The target is a DUF2288 domain-containing protein from Pseudomonadota: MSEAQSPSPLYLKLLAETAQIGWSELERFFARGVLLKVARDLDLVSVAESVASDDTKQVAKWLAAGLLERVQAETATDFAARDPELWAVVVSPWVCVQERSGAPS

The starting antibody Fv, with heavy and light chains each numbered sequentially: VH: EVQLQQSGAEVVRSGASVKLSCTASGFTISEHTIHWVKQRPEKGLEWIGWIYAGGLSRYVPKFQGKATMTADTSSNTAYLQLSSLTSEDTAVYYCNANVFEDGEPKEYWGQGTLVTVSA VL: DIVMTQSQKFMSTSVGDRVSITCKASQNIDSYLAWYQQKPGQSPKLMIYSASNRATGVPDRFTGSGSGTDFTLTISNMQSEDLADYFCQQDGQLPFTFGAGTKLELK

Predicted complex (target, then binder):
């Protein structure tokens, strides 16, 4: 378990560009097939950094584990119905989105 | 190889309906959005809407009631039905999809289907 | 709906020229702008996405620029196979909308 002592310039840029967003503003990215759901246990900005850096091995590991996935109909329907607290960062052409965990219930 | 193969040209009577097909190969339509686009020479390109197999869809309001998008996952085919045809429906209709290849979305278009509405 | 305006419907050019095609959005679309090429009898082909990113397989002579409302597609060292219609499309707001196109023709 080894972490960098300071975040990279890219990480800081992506962190600053991360914003809370509603499903209505994400639908266009879903329609384009470029909306990526990030598992709650991952750091959204770290995932975005790996996508931005073309770290294909790390991205492939997350995809295989189901920790990163292209948003499918079931998730899109759920987000549209519940309108949960979503956080997103753009890594063109991709948009990485993560639902913020709220209180249980 | 990814392809979207569209059905052949149609000549149909005003007031009738027509159903156009878009068959995918090299990817599974159940995992992708299929878009439909109308093109007339002097009106340019118009987005009709998109469909995700399993019932999710979005239509541009002017095409509500004119167009019906469906999909059949067993034949890997998306459909566009146009009803109550008029001369304004004479156009080329395209399907397209963004297919995920080698970590990149790549945009594929069908070859287009000409619909000609006759009196 | 966001109106996309391509003010020049036709442009005359020669092989080897540098050509710039413009597109203006009726409101800010950030960088959510694509450029498409369409040759006679063919479907549109994506050339540039997100204002400045070349799609896979697109030659380096195609360059997209701009943000906000004003966008430009530049073709350096124009080749005969580049003669086509060019459309901009915004995807910053639903419904997605297209410009009317700019046709490149030989002088």
């Amino acid at each position: 378990m080894s972490e960098a002592q300071s975040p990279s310039p890219l990480y800081l840029k992506l962190l600053a560009e991360t914003a809370q967003i509603g499903w209505s503003e994400l639908e266009r990215f879903f329609a384009r097939g470029v909306l990526l759901k990030v598992a709650r246990d991952l750091d959204l900005v770290s995932v975005a950094e790996s996508v931005a850096s073309d770290d294909t091995k790390q991205v492939a590991k997350w995809l295989a584990a189901g920790l990163l996935e292209r948003v499918q109909a079931e998730t899109a329907t759920d987000f549209a119905a519940r309108d949960p607290e979503l956080w997103a960062v753009v890594v063109s052409p991709w948009v990485c989105v993560q639902e913020r965990s709220g209180a249980p219930s | 190889e990814v392809q979207l193969q569209q059905s052949g040209a149609e000549v149909v009577r005003s007031g009738a309906s027509v159903k156009l097909s878009c068959t995918a190969s090299g990817f599974t339509i159940s995992e992708h959005t299929i878009h439909w686009v109308k093109q007339r020479p002097e009106k340019g390109l118009e987005w009709i809407g998109w469909i995700y197999a399993g019932g999710l869809s979005r239509y541009v309001p002017k095409f509500q009631g004119k167009a019906t998008m469906t999909a059949d996952t067993s034949s890997n085919t998306a459909y566009l039905q146009l009803s109550s045809l008029t001369s304004e429906d004479t156009a080329v209709y395209y399907c397209n999809a963004n297919v995920f290849e080698d970590g990149e979305p790549k945009e594929y278009w069908g070859q287009g289907t000409l619909v000609t509405v006759s009196a | 709906d966001i109106v996309m305006t391509q003010s020049q419907k036709f442009m005359s050019t020669s092989v080897g020229d540098r050509v710039s095609i413009t597109c203006k959005a009726s409101q800010n679309i950030d960088s959510y702008l694509a450029w498409y090429q369409q040759k006679p009898g063919q479907s549109p082909k994506l050339m540039i996405y997100s204002a400045s990113n070349r799609a896979t397989g697109v030659p380096d002579r195609f360059t997209g620029s701009g943000s906000g409302t004003d966008f430009t597609l530049t073709i350096s060292n124009m080749q005969s196979e580049d003669l086509a219609d060019y459309f901009c499309q915004q995807d910053g707001q639903l419904p997605f909308t297209f410009g009317a196109g700019t046709k490149l023709e030989l002088k």

All structures and binding effects described here are computed estimates that experiments would have to confirm.

What does heavy G103F do in CDR-H3, where the glycine only grazes target W94? The mutant outperforms the starting antibody in silico and becomes the working design. The new ring rests against target L36, V51, V59 and W94. Covering this hydrophobic patch probably outweighs the loss of the salt bridge between heavy E107 and target R32.

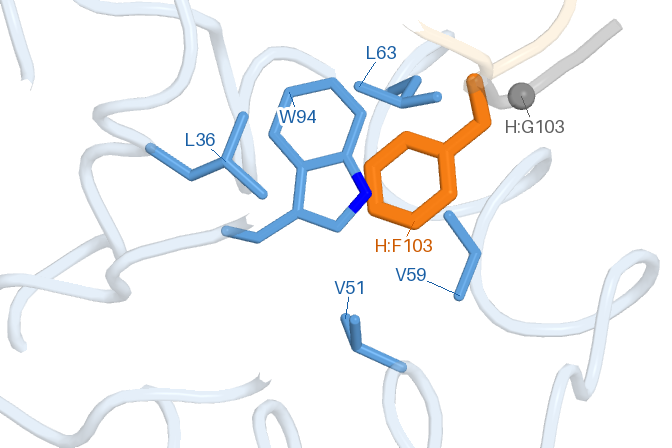
Heavy G103F, with the old residue in gray, the new in orange, and target L36, V51, V59, L63 and W94 in blue. The close-ups each come from a single predicted structure, whose polar contacts are dashed; the description keeps to bonds found in a majority of the models.

In CDR-H1, heavy H32 hydrogen-bonds to target R70, while heavy T33 touches target F30 and bonds to the A31 backbone. How does heavy H32A/T33V fare? It scores about level with the working design and is set aside. Both hydrogen bonds go, but valine packing against target F30 and A31 may compensate, along with the restored heavy E107 salt bridge.

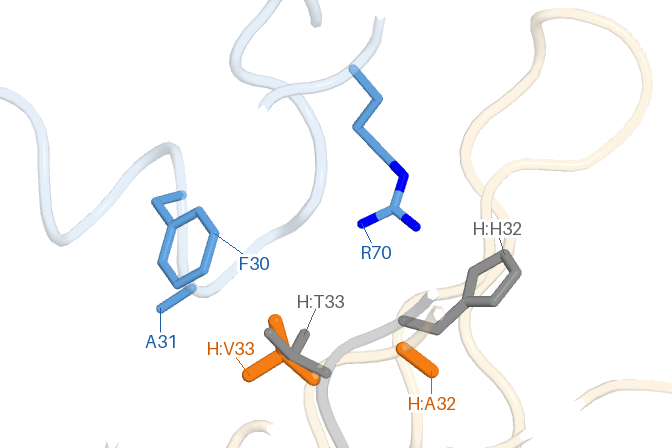
Heavy H32A/T33V with target F30, A31 and R70.

Heavy Y52 in CDR-H2 contacts target F30, Q72 and A73, heavy F100 in CDR-H3 meets target R70 and W94, and light framework Y49 touches target P93. What follows from heavy Y52H/F100M with light Y49L? The combination is expected to enhance affinity and is carried forward. Histidine and methionine preserve most contacts, although leucine hardly reaches target P93. Heavy E107 regains its salt bridge, which may help, but no single mutation can be credited.

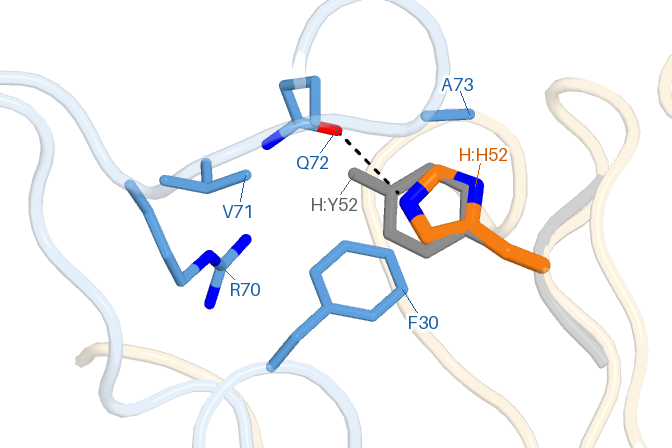
Heavy Y52H among target F30, R70, V71, Q72 and A73.

Heavy G54 in CDR-H2 just brushes target A73, so what happens with heavy G54I? The mutant scores below the working design and is dropped. Isoleucine finds no lasting partner, and heavy H52 loses its hydrogen bond to target Q72. The loop may need a backbone shape that glycine adopts more easily.

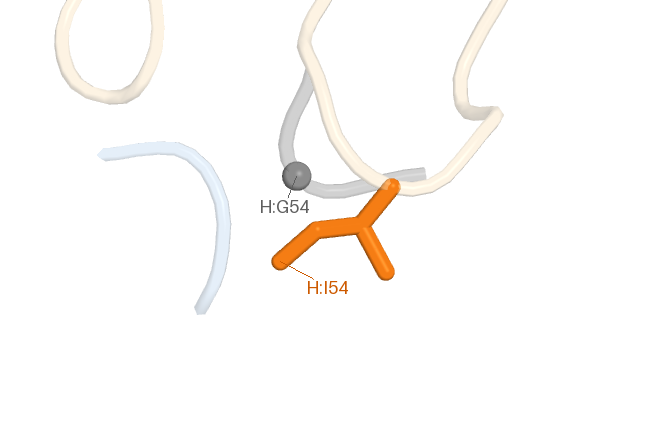
Heavy G54I, with the old binder overlaid on the new pose and no target residue near enough to draw.

Heavy E31 in CDR-H1 bonds to target R70 through its own backbone. How does heavy E31D compare? Predicted affinity is essentially unchanged, and glutamate stays. Aspartate keeps both the charge and the bond, so side-chain length seems to matter little.

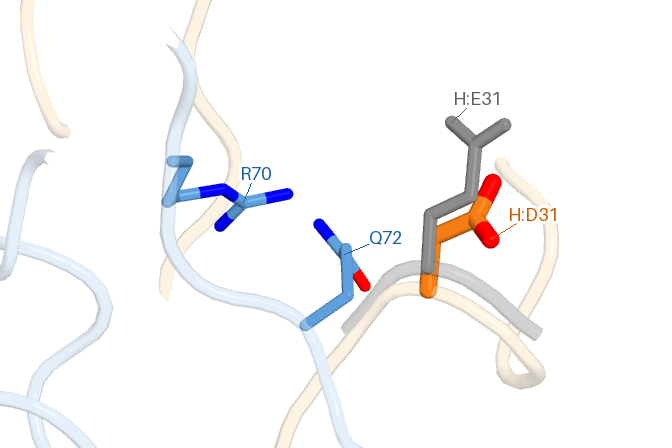
Heavy E31D beside target R70 and Q72.

What is the effect of heavy H35V in CDR-H1, where histidine lies against target A31 and hydrogen-bonds to its backbone? This mutant is expected to be a weaker binder and is not kept. The short, nonpolar valine scarcely reaches target A31, and heavy E31 and H32 lose their bonds to target R70. The histidine likely helps seat the whole loop.

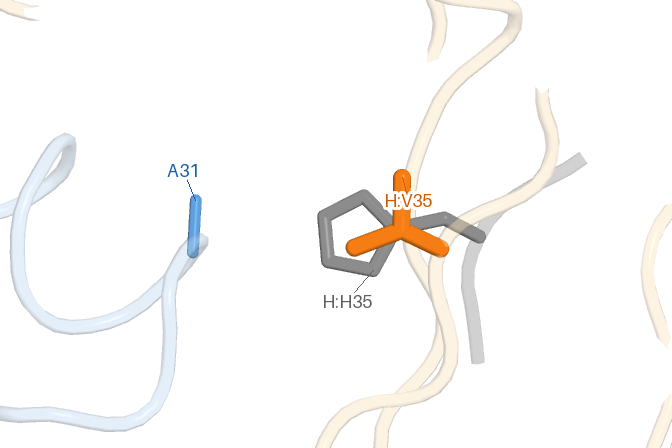
Heavy H35V next to target A31.

Heavy L56 in CDR-H2 touches target F30, A73 and A76, light N53 in CDR-L2 bonds to target S92, and light L94 in CDR-L3 meets target E27 and R28. What comes of heavy L56F with light N53K/L94F? The mutant scores on a par with the working design, which stands. Heavy F56 spreads across target W23, F30, A76, T77 and A80, but light F94 has no stable contact and light K53 touches target S92 without bonding. Gains and losses may cancel.

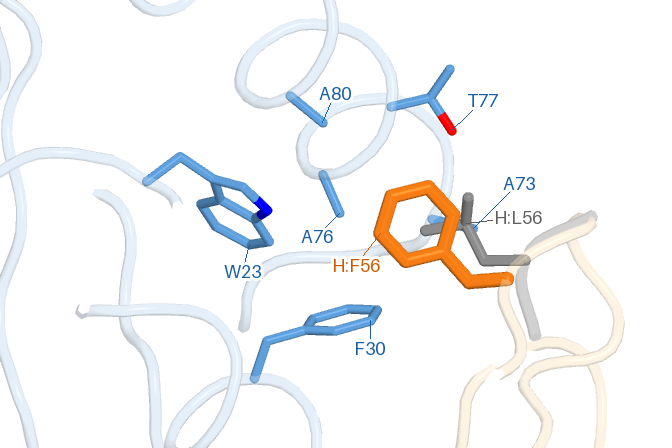
Heavy L56F with target W23, F30, A73, A76, T77 and A80.

Heavy H32 bonds to target R70, heavy H52 bonds to target Q72, and heavy F103 covers target L36, V51, V59, L63 and W94. Where does heavy H32S/H52F/F103G land? It underperforms by a wide margin in silico and is discarded. Heavy F52 still contacts target F30, Q72 and A73, but both hydrogen bonds vanish and glycine leaves the hydrophobic patch bare. Since heavy G103F helps on its own, its reversal is the likeliest main cause.

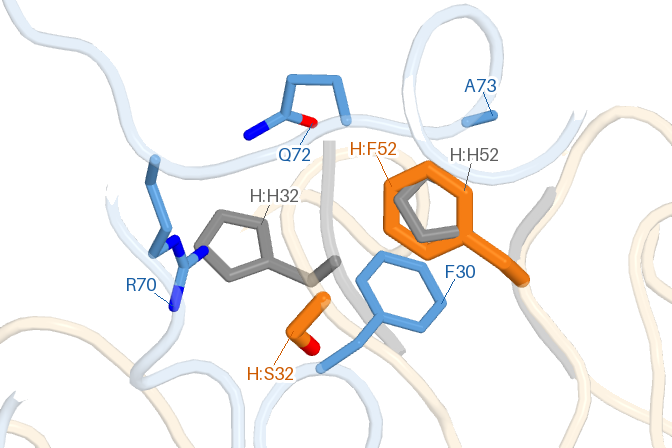
Heavy H32S/H52F near target F30, R70, Q72 and A73.

In CDR-L3, light D91 forms a salt bridge with target R32, and the light G92 backbone bonds to target R28. What does light D91Y/G92W do? The pair is expected to reduce affinity and is left behind. Tryptophan keeps the backbone bond and leans on target R28, while tyrosine touches target R32 without balancing its charge. The missing salt bridge is a plausible cause, though the added bulk may contribute.

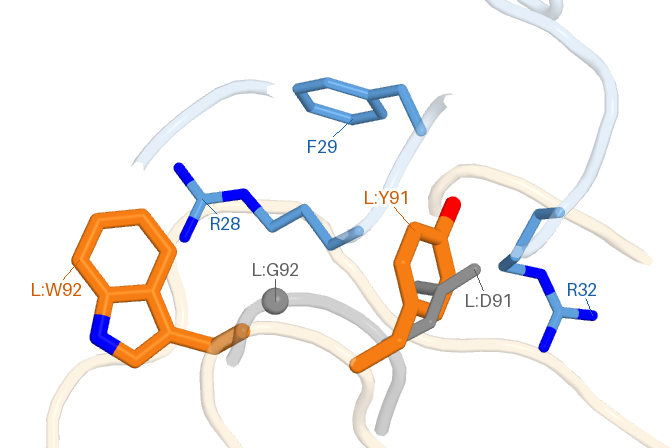
Light D91Y/G92W with target R28, F29 and R32.

Heavy H52 touches target F30 and A73 and bonds to Q72, whereas light L49 hardly meets target P93. How does heavy H52A with light L49Y perform? It scores above the working design and replaces it. Alanine retains only target F30, the restored tyrosine lies against target P93, and heavy T33 regains contact with target F30 and the A31 backbone. A smaller neighbor may let heavy T33 settle, but either mutation could account for the gain.

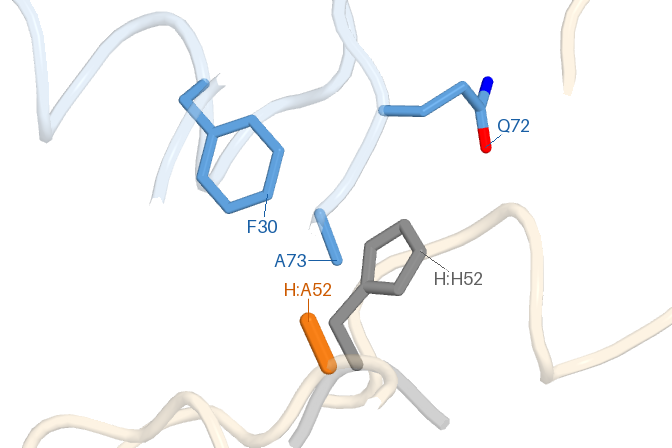
Heavy H52A beside target F30, Q72 and A73.

With light Y49 against target P93 and light S50 of CDR-L2 bonded to target S92, what does light Y49F/S50N change? Little changes in silico, so neither mutation is adopted. Asparagine preserves the hydrogen bond, and the looser contact between phenylalanine and target P93 appears tolerable.

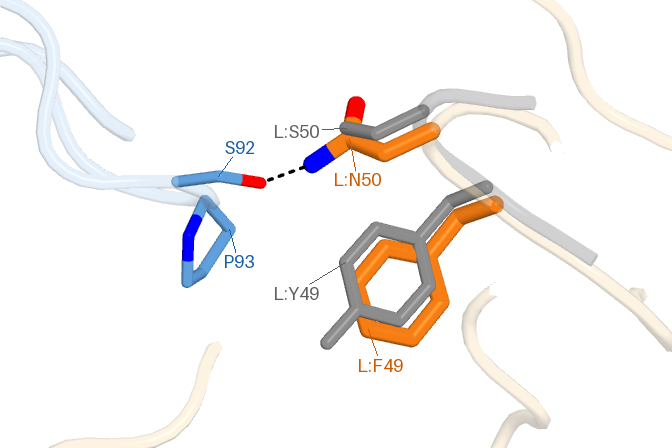
Light Y49F/S50N with target S92 and P93.

Heavy N98 in CDR-H3 touches target R32 and bonds to its backbone, and light Q93 in CDR-L3 skims target R28. What about heavy N98D with light Q93I? The mutant is expected to bind about equally well, and the working design stays. Aspartate keeps the contact without the bond, and isoleucine remains peripheral. A negative charge near arginine might offset the loss.

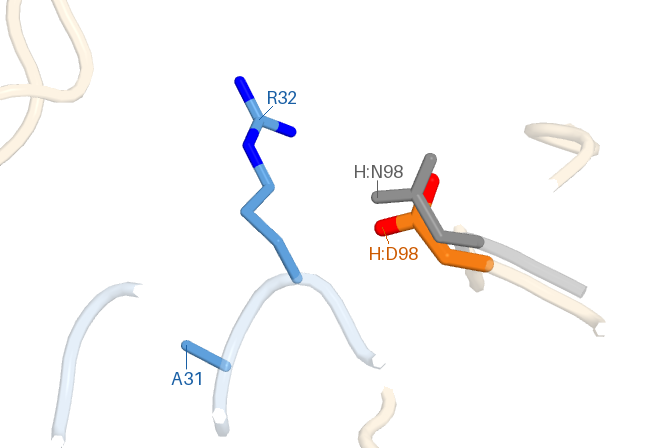
Heavy N98D near target A31 and R32.

Heavy S30 in CDR-H1 grazes target Q72, the heavy E31 backbone bonds to target R70, and light S50 bonds to target S92. How does heavy S30N/E31L with light S50L turn out? It underperforms in silico and is rejected. Heavy N30 remains marginal, heavy L31 keeps its bond and adds contact with target Q72, and light L50 trades its bond for packing against target S92 and P93. Leucines may suit these polar surroundings poorly, though the contacts single out no cause.

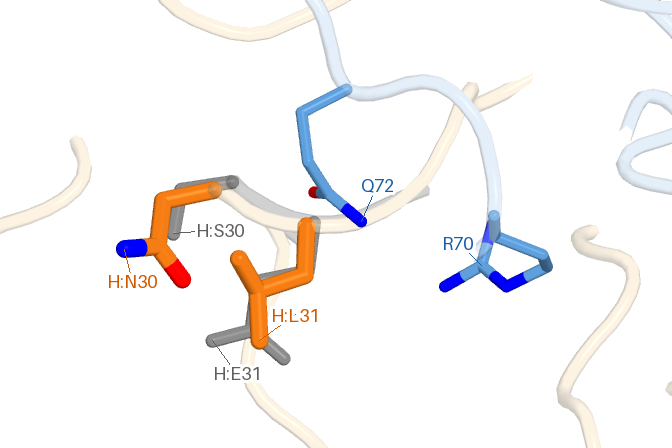
Heavy S30N/E31L with target R70 and Q72.

What does light L94F do alone, replacing a leucine that lies along target E27 and R28? It roughly ties with the working design and is not retained. This time the ring holds both contacts and adds target A31, which suggests that extra bulk here brings little benefit.

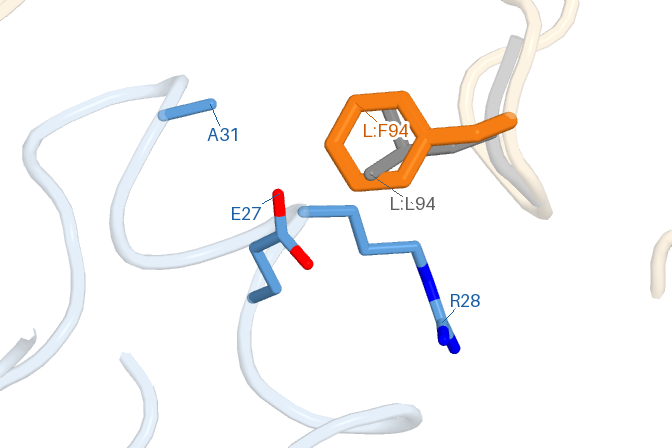
Light L94F beside target E27, R28 and A31.

Heavy N98 and light D91 both engage target R32, and light S50 bonds to target S92. What results from heavy N98S with light S50R/D91E? No clear shift in affinity is predicted, and the working design is unchanged. Serine keeps the bond to the target R32 backbone, while glutamate keeps the salt bridge and adds a backbone bond to target R28. The new arginine only skims target V90, S92 and P93, so the bond to S92 seems dispensable.

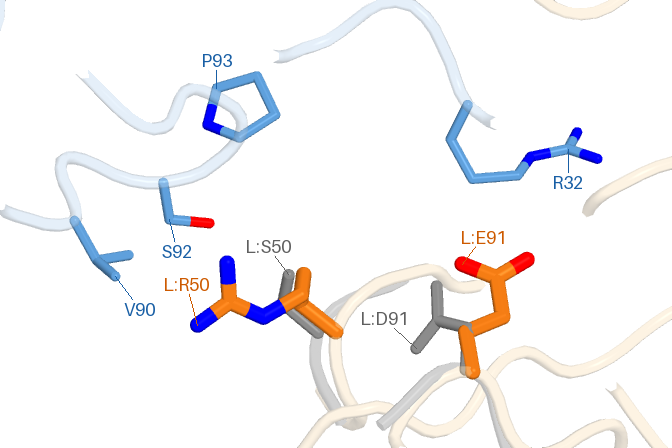
Light S50R/D91E with target R32, V90, S92 and P93.

How does heavy H32A fare by itself, given that the histidine hydrogen-bonds to target R70? The mutant is expected to be a stronger binder and becomes the working design. Alanine scarcely reaches target R70, but heavy M100 now packs there, heavy R58 against target E27, and light F96 against target A31. Heavy N98 and light S50 lose hydrogen bonds, and heavy L56 leaves target F30. The interface may settle more favorably, though these contacts do not fully explain the gain. The earlier tie for heavy H32A/T33V could reflect the valine or the different background.

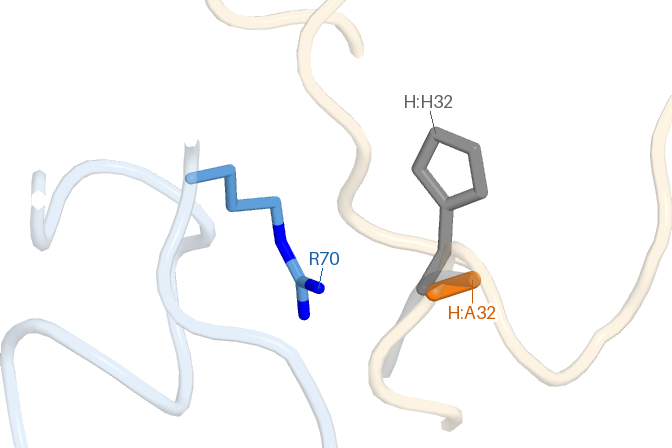
Heavy H32A next to target R70.

The best design overall carries heavy H32A/Y52A/F100M/G103F with the original light chain, and it scores far above the start with a confidently predicted interface: VH: EVQLQQSGAEVVRSGASVKLSCTASGFTISEATIHWVKQRPEKGLEWIGWIAAGGLSRYVPKFQGKATMTADTSSNTAYLQLSSLTSEDTAVYYCNANVMEDFEPKEYWGQGTLVTVSA VL: DIVMTQSQKFMSTSVGDRVSITCKASQNIDSYLAWYQQKPGQSPKLMIYSASNRATGVPDRFTGSGSGTDFTLTISNMQSEDLADYFCQQDGQLPFTFGAGTKLELK

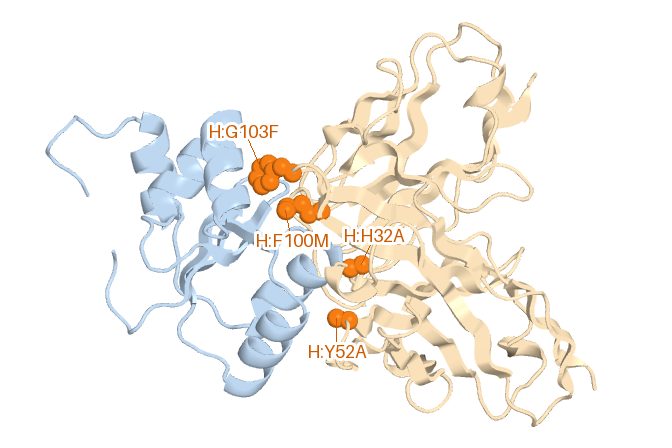
The final complex, with the target pale blue, the binder pale orange and side chains that differ from the start as orange spheres.

Against this target, the predictions most clearly favor a large hydrophobic side chain at heavy 103, where phenylalanine covers target L36, V51, V59, L63 and W94, with heavy M100 and P105 also meeting that tryptophan. They favor histidine at heavy 35 to bond to the target A31 backbone, and acidic partners for target R32 at heavy 107 and light 91, the latter accepting aspartate or glutamate. Heavy W50 and R58 and light F96 also hold the target helix from E27 to R32, although no mutant tests them.

Small residues suit other sites in the models: alanine at heavy 32, glycine at heavy 54 and, less certainly, alanine at heavy 52. Larger rings at heavy 56 and light 94 show no net benefit. The predictions argue against stripping the side chain from heavy 103 or placing valine at heavy 35 or isoleucine at heavy 54. On the weaker evidence of combined mutations, they also disfavor bulky aromatics at light 91 and 92, and leucines at heavy 31 and light 50.